Substitutions in a minibinder against a bacterial DUF1874 protein

The target is a bacterial DUF1874 domain-containing protein, with this sequence: MTIYISNAFSLSMVPERAIIRTRPVNLPAIARKLGNPVSIVGHADTAAVFSAILGIPIANNRVSISLIPTDTLYVGQLTGGRLPEGATSLPEGFEIRWILVTIEEGK

The starting minibinder has 85 residues: SEEEEEFLVFKHKGSKLALVIYPEKKSIFVNEVGEEFPFPKPPYDLKEIEEVLEELRKDIKEYKDNPEFVEFLKEMVEAIEKEVL

Computed backbone of the complex, before any changes:
């Protein structure tokens, strides 16, 4: 069982036949209770902003993953534009949607 | 509502294409596997879905010389009929 935190989701992360479940989540409210989540956030500025919002260290760690049914993925969708270079906090006018993603293998 | 959503994924091994089905919304779309997945739902409705089905059935006949692709097209038709219609 692994808990991932990412800034994006793609179908490369799931089996060829999959059932995907998603729901909105208040990740900042529960982040300190996740234990040791694995970051797959691929940009330093995004990782720094996520760290500040979630109150836990989120590394810049661009890796490919394959989810299995026991895994959990939290996706932070940034809206409002492109983060300024070197950003370490969420600028005014930017929002993050936090989405819980879980999977099952399909037939 | 704004609670849990469920969708089904059918990836095609021979291409970067995947069929995505939202059964509760009666919606489908085709996604490229390596692209960022667009939350929320795809743009199709039932009328567009039936037109898509008709085009898929025509493609099955047209591409009969490519059996791997035809198998994927048939799986897409079956999945849409089972989950949406």
């Amino acid at each position: 069982m692994t808990i991932y935190i990412s800034n994006a989701f793609s179908l490369s992360m799931v089996p060829e036949r999959a059932i995907i479940r998603t729901r909105p989540v208040n990740l900042p409210a529960i982040a300190r209770k996740l234990g040791n989540p694995v970051s797959i956030v691929g940009h330093a500025d995004t990782a720094a902003v996520f760290s500040a919002i979630l109150g836990i260290p989120i590394a810049n760690n661009r890796v490919s993953i394959s989810l299995i049914p026991t895994d959990t993925l939290y996706v932070g969708q940034l809206t409002g534009g492109r983060l300024p270079e070197g950003a370490t906090s969420l600028p005014e006018g930017f929002e993050i949607r936090w989405i819980l993603v879980t999977i099952e293998e399909g037939k | 509502s704004e609670e849990e959503e469920e969708f089904l994924v059918f990836k095609h091994k021979g291409s970067k294409l995947a069929l995505v089905i939202y059964p509760e919304k009666k919606s489908i779309f085709v996604n490229e596997v390596g692209e960022e997945f667009p939350f929320p739902k795809p743009p199709y409705d039932l009328k567009e879905i039936e037109e898509v089905l008709e085009e898929l059935r025509k493609d099955i006949k047209e591409y009969k010389d490519n059996p791997e692709f035809v198998e994927f097209l048939k799986e897409m038709v079956e999945a849409i009929e089972k989950e949406v219609l």

All structures and changes in binding described here are computed predictions, not measurements.

The first variant combines p.Glu35Ile with p.Glu75Lys and is predicted to bind much less strongly than the starting design. Binder Glu35, in a loop, only grazes target Phe9 and Ser10, while binder Glu75, in the second helix, forms a salt bridge with target Arg17. The variant has no reliable docked structure, so there are no new contacts to read. Putting lysine opposite an arginine plausibly turns attraction into repulsion, but the two substitutions are not tested separately. The starting design remains the incumbent, meaning the best design so far.

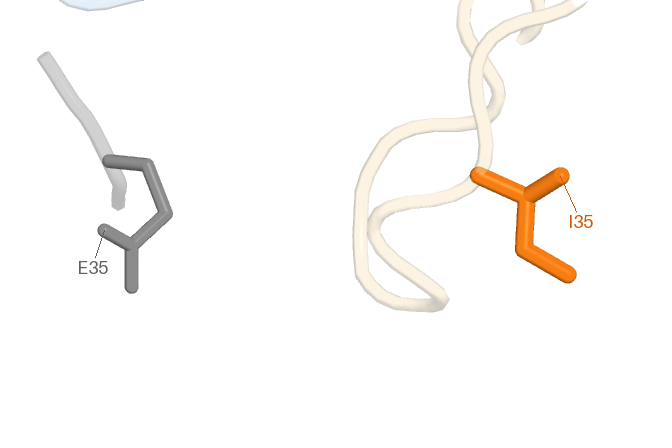
The p.Glu35Ile site, with the variant laid onto the earlier pose, shows the old side chain in gray and the new in orange, with no target residues (blue in the close-ups) near enough to draw. Only one of the repeated predictions is pictured each time, with dashes for its possible hydrogen bonds; the text goes by what most predictions agree on, which may be fewer bonds.

With p.Glu6Trp, the predicted interaction with the target is essentially unaffected. Glu6, in the binder's first strand, lies against target Ile19 and Arg21 and forms a salt bridge with the latter. Tryptophan keeps only the packing against Arg21. An aromatic ring lying along an arginine may make up for the lost charge pair. The incumbent stays.

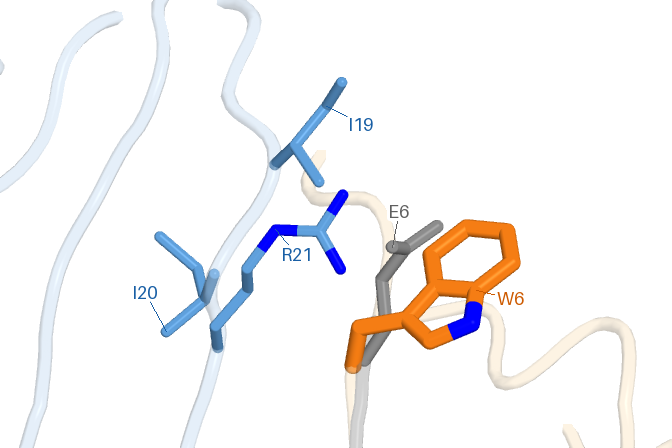
The p.Glu6Trp substitution is shown with target Ile19, Ile20 and Arg21.

After p.Phe7Leu, the binder is expected to hold the target more tightly than the incumbent does. Both residues, again in the first strand, make a backbone hydrogen bond to target Ile20 and pack against it. The differences are elsewhere: binder Val9 now touches target Ala18, binder Lys11 reaches target Pro15, and binder Val20 meets target Leu11, while binder Glu6 loses its packing on target Arg21. My inference is that the smaller hydrophobic side chain lets the strand settle more snugly. This variant becomes the incumbent.

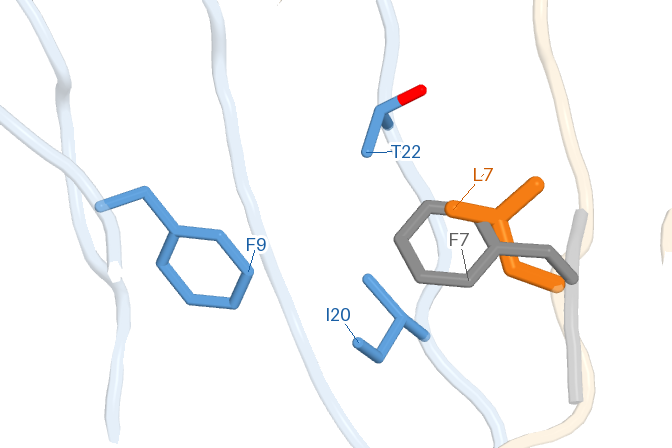
Target Phe9, Ile20 and Thr22 are drawn around p.Phe7Leu.

Together, p.Lys11Tyr and p.Gly34Leu make the binder far less sticky toward the target in the prediction. Binder Lys11, in the first strand, hydrogen-bonds to the backbone of target Leu11 and Val14, makes backbone bonds with target Glu16 and Arg17, and packs against target Leu11, Pro15 and Glu16. Tyrosine only packs against target Leu11 and Val14. In the binder's loop, Gly34 brushes target Ser10 and Ser12, and leucine makes no lasting contact. Binder Val9, Val20 and Asn31 also lose touch with target Leu11. Lysine's amine suits exposed backbone carbonyls, so its loss is a likely cause, though replacing a flexible glycine could also distort the loop. Neither substitution is kept.

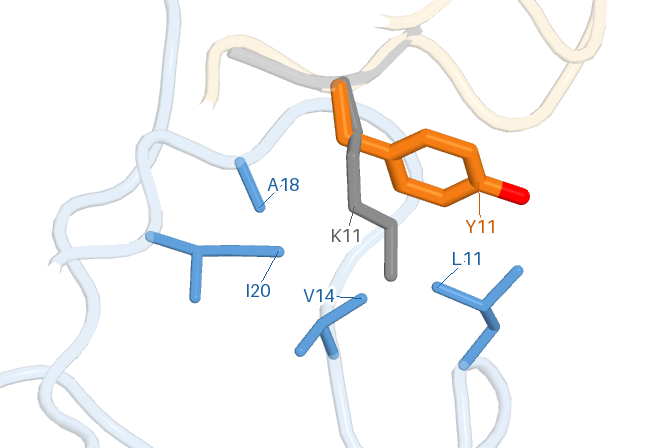
The p.Lys11Tyr substitution appears with target Leu11, Val14, Ala18 and Ile20, the old binder laid onto the new pose.

The p.Glu5Lys variant is predicted to bind about as strongly as the incumbent. This first-strand binder position meets target Thr22 through a backbone hydrogen bond, which lysine keeps. Binder Val20 loses its contact with target Leu11 at no evident cost. A bond between backbones needs no particular side chain, which probably explains why charge reversal is tolerated. The incumbent is unchanged.

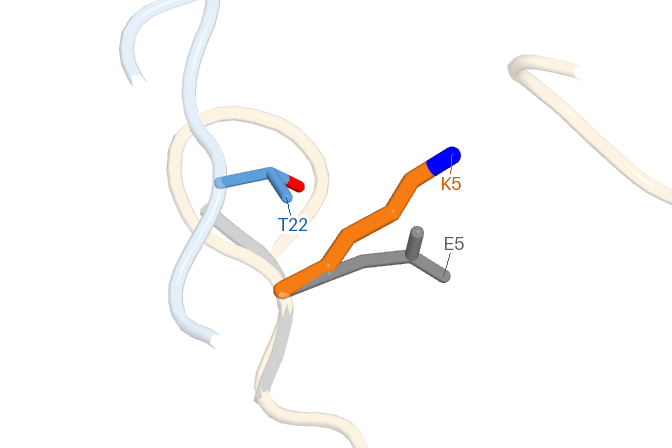
The p.Glu5Lys substitution is shown beside target Thr22.

Under p.Lys13Glu, the computed interaction neither benefits nor suffers appreciably. Lys13, in a binder loop, makes only a glancing contact with target Glu16. Glutamate packs against that residue, bringing like charges together, while binder Val33 gains backbone hydrogen bonds to target Ser10 and Ser12. The repulsion may be screened by water or offset by those bonds. The incumbent keeps Lys13.

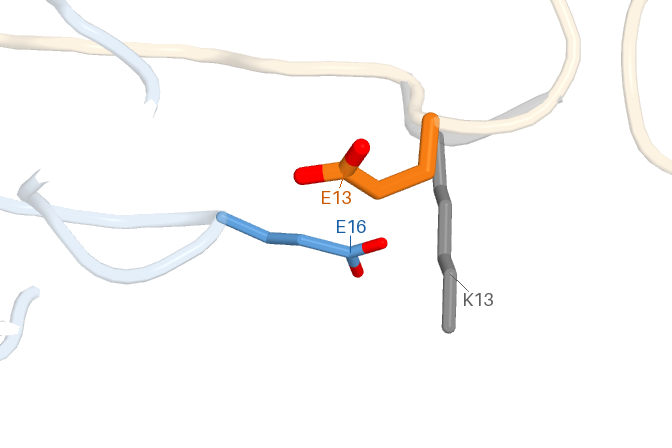
The p.Lys13Glu substitution is drawn with target Glu16.

After p.Leu7Phe and p.Lys11Glu, the binder is predicted to hold on far more loosely than the incumbent does. No dependable complex emerges, so neither binder residue 7's contacts with target Ile20 nor binder Lys11's hydrogen bonds can be traced in the variant. However, restoring Phe7 makes this simply the starting design with Glu11. Since the starting design does dock, the loss of a defined pose points to p.Lys11Glu. A carboxylate cannot donate hydrogen bonds to backbone carbonyls, and it would sit near the negative charge of target Glu16. The incumbent retains Leu7 and Lys11.

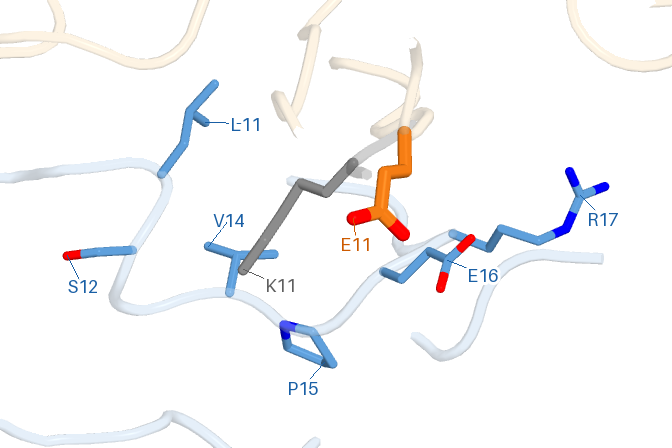
The p.Lys11Glu substitution is shown with target Leu11, Ser12 and Val14 through Arg17.

The p.Glu4His substitution leaves the binder no more or less sticky in the model. Glu4, in the loop preceding the binder's first strand, rests against target Arg23, and histidine does likewise. That contact apparently does not require a negative charge. The incumbent stands.

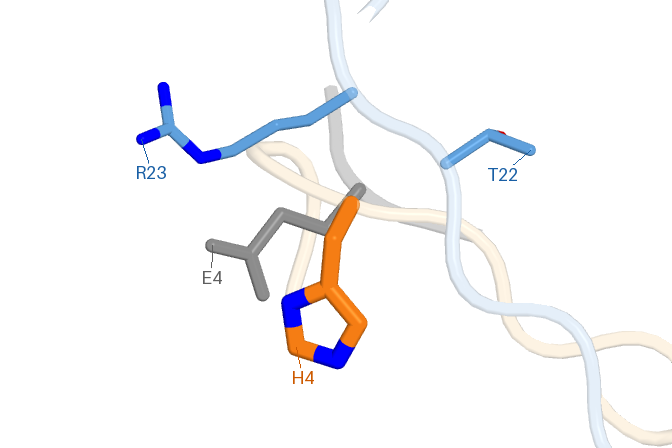
Target Thr22 and Arg23 accompany p.Glu4His.

The variant with p.Glu5Ile and p.Ile49Val is expected to bind about as well as the incumbent. Isoleucine preserves the backbone bond to target Thr22, and binder position 49, in the first helix, has no persistent target contact with either side chain. Binder Lys13 gains a backbone bond to target Glu16, and binder Val33 gains them to target Leu11 and Ser12. Meanwhile binder Val20 leaves target Leu11, and binder Phe39 loses a backbone bond to target Gln77. These shifts seem to balance, and neither substitution is carried forward.

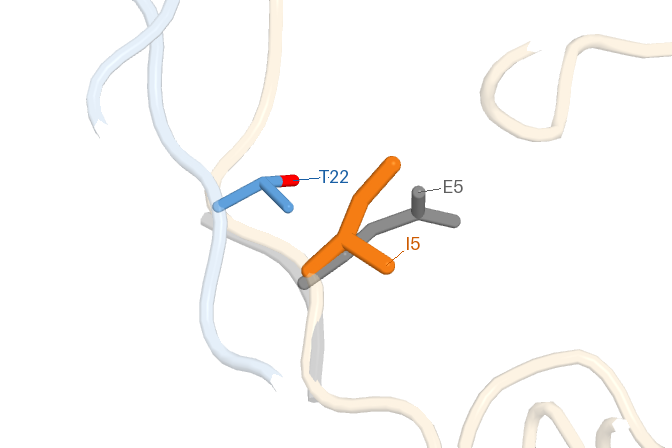
The p.Glu5Ile substitution is drawn next to target Thr22.

With p.Pro40Asp and p.Phe72Met, the predicted interaction benefits. Binder Pro40, in a loop, packs against target Arg97, and binder Phe72, in the second helix, against target Arg17, yet both replacements only skim those arginines. Elsewhere, binder Glu4 gains a salt bridge to target Arg21, binder Lys11 packs against target Val14, and binder Val33 adds a backbone bond to target Leu11. The contacts of binder Val20 with target Leu11 and binder Phe39 with target Gln77 drop out. Aspartate near an arginine may be electrostatically helpful, or the binder may seat differently, but the local contacts do not explain the gain and neither substitution can be credited alone. Both join Leu7 in the new incumbent.

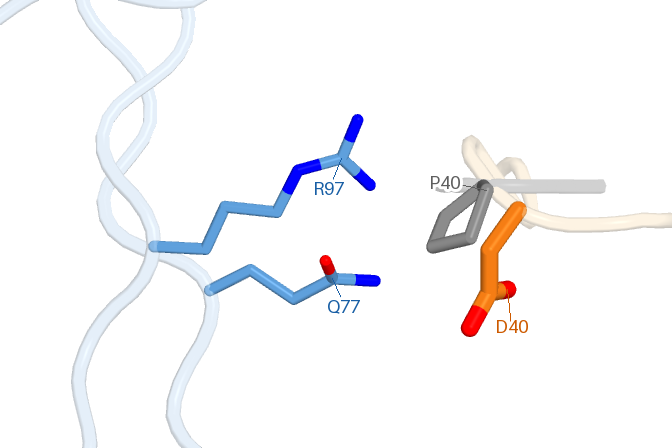
The p.Pro40Asp substitution is shown with target Gln77 and Arg97.

After p.Glu4Asp, the binder's modelled grip is about as tight as the incumbent's. Binder Glu4 now packs against target Arg21 and pairs with its charge. The shorter aspartate keeps the packing but forms its salt bridge with target Arg23, and binder Asp40 gains one with target Arg97. With two arginines in reach, an acid here seems able to swap partners freely. Glu4 stays.

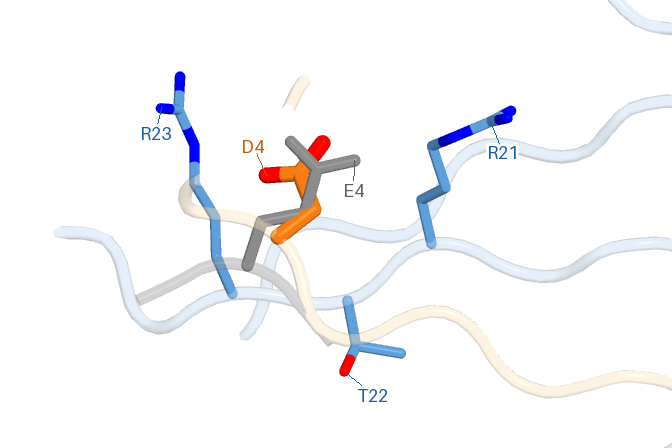
The p.Glu4Asp substitution appears with target Arg21, Thr22 and Arg23.

By prediction, p.Glu5Asp does not noticeably alter the binder's stickiness. The backbone bond to target Thr22 survives again, and binder Leu7 picks up packing against target Ile20. Acidic, basic and hydrophobic residues all fare alike at binder position 5, suggesting that its backbone does the work. The incumbent is retained.

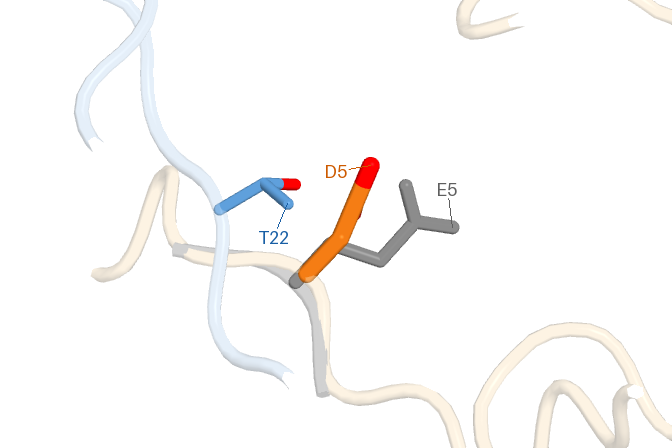
Target Thr22 is drawn alongside p.Glu5Asp.

The p.Ser1Val variant is predicted to bind less strongly than the incumbent. At the binder's N-terminus, serine just grazes target Pro24, whereas valine packs against target Thr22, Arg23 and Ile99. Binder Asp40 also gains a salt bridge to target Arg97. But binder Glu4 loses both its packing and its salt bridge with target Arg21, and binder Lys11 loses its packing on target Val14. The new hydrophobic contact may pull the strand away from a better arrangement, so added packing is not automatically a gain. Ser1 is kept.

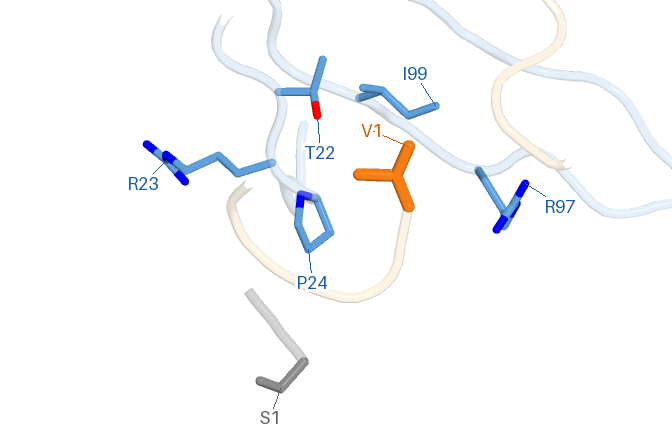
The p.Ser1Val substitution is shown with target Thr22, Arg23, Pro24, Arg97 and Ile99, the old binder laid onto the new pose.

With p.Ala18Asn and p.Phe39Met, the computed interaction suffers badly. Binder Phe39 reaches from a loop into a largely hydrophobic patch of target Phe9, Thr22, Val75, Ile99 and Val101. Methionine keeps target Phe9, Val75 and Ile99 but misses the rest. In the binder's second strand, Ala18 scarcely meets target Leu11, while asparagine presses against it. Binder Val9 trades target Leu11 for Val14, and binder Glu4 loses target Arg21. An underfilled patch and a polar group crowding a leucine are both plausible causes, and this variant cannot separate them. The incumbent stays.

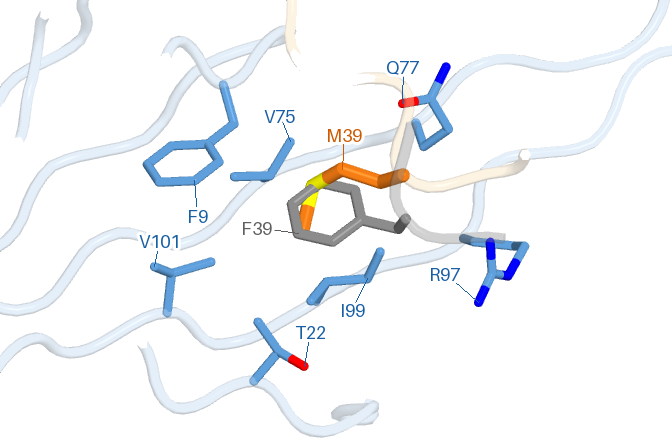
The p.Phe39Met substitution is drawn among target Phe9, Thr22, Val75, Gln77, Arg97, Ile99 and Val101.

After p.Val33Ile, the binder is expected to hold on about as tightly as the incumbent. Either residue in this binder loop packs against target Leu11 and Ser12 and hydrogen-bonds to them backbone to backbone. The extra carbon appears to fit without adding anything useful, so Val33 remains.

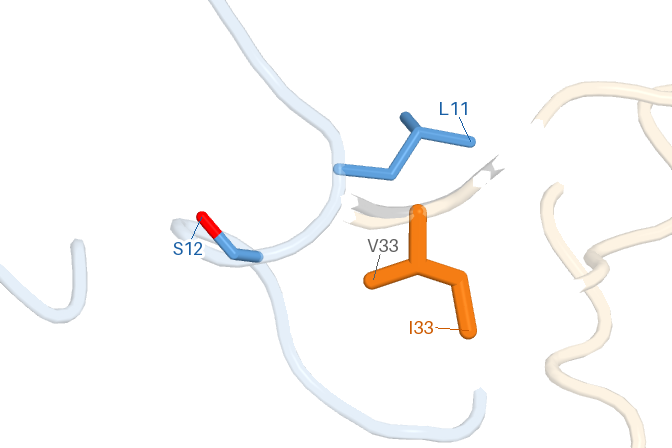
The p.Val33Ile substitution is shown with target Leu11 and Ser12.

The p.Asn31His substitution makes the binder neither more nor less sticky in the prediction. Asn31, in the binder's third strand, leans on target Leu11, and so does histidine. Both have flat polar groups that can presumably cover the leucine similarly. The incumbent is unchanged.

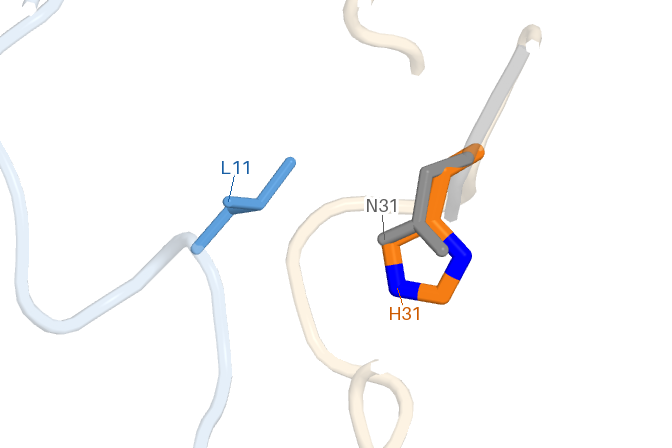
Target Leu11 is drawn beside p.Asn31His.

The variant carrying p.Glu6Phe and p.Val9Tyr is predicted to bind much less strongly than the incumbent. In the first strand, binder Glu6 contacts target Ile19 and pairs with target Arg21. Binder Val9 nestles among target Leu11, Ala18 and Ile20 and bonds to the Ala18 backbone. The variant yields no trustworthy pose for comparison. Since tryptophan is tolerated at binder position 6 in the starting design, I suspect tyrosine is too bulky for the space Val9 occupies, though that substitution is not isolated. Neither is kept.

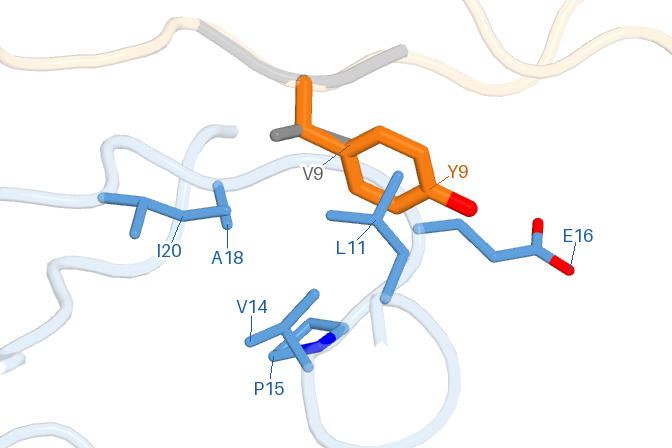
The p.Val9Tyr substitution is shown with target Leu11, Val14, Pro15, Glu16, Ala18 and Ile20.

The best design overall carries p.Phe7Leu, p.Pro40Asp and p.Phe72Met. It is predicted to bind far better than the starting design, with a confidently modelled interface.

Its sequence is: SEEEEELLVFKHKGSKLALVIYPEKKSIFVNEVGEEFPFDKPPYDLKEIEEVLEELRKDIKEYKDNPEFVEMLKEMVEAIEKEVL

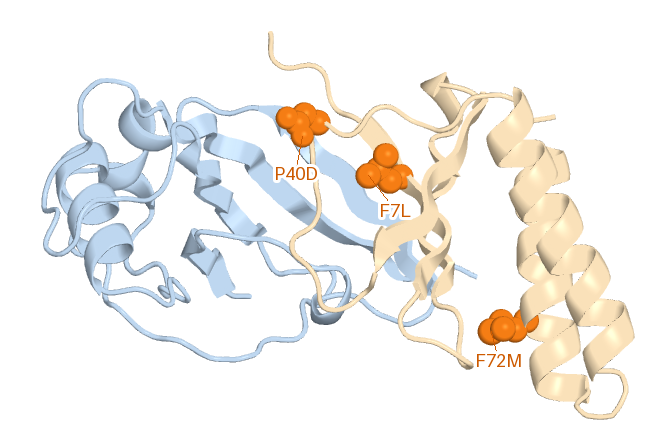
The whole final complex shows the target in pale blue and the binder in pale orange, with side chains that differ from the start as orange spheres.

For this target, the predictions favor a binder strand that pairs with the target's edge, with binder residues 5, 7, 9 and 11 bonding to the backbone of target Thr22, Ile20, Ala18 and Glu16. Along it, they favor leucine over phenylalanine at position 7, a compact hydrophobic residue at 9, and lysine at 11 to meet the backbone of target Leu11 and Val14. In the binder's loop, the best design uses Val33 and Phe37 to cover target Leu11 and its neighbors, and the broad ring of Phe39 to fill the patch around target Phe9, Val75, Ile99 and Val101. Binder acids at 4, 6 and 75 complement target Arg21 and Arg17, and Asp40 and Met72 are favored as a pair.

Binder positions 4, 5, 6, 13, 31 and 33 accept the replacements tried singly with little predicted change. The predictions argue against glutamate at binder position 11 and valine at position 1. More tentatively, because each comes with a second substitution, they disfavor tyrosine at 9 or 11, methionine at 39, and a positive charge at 75 facing target Arg17.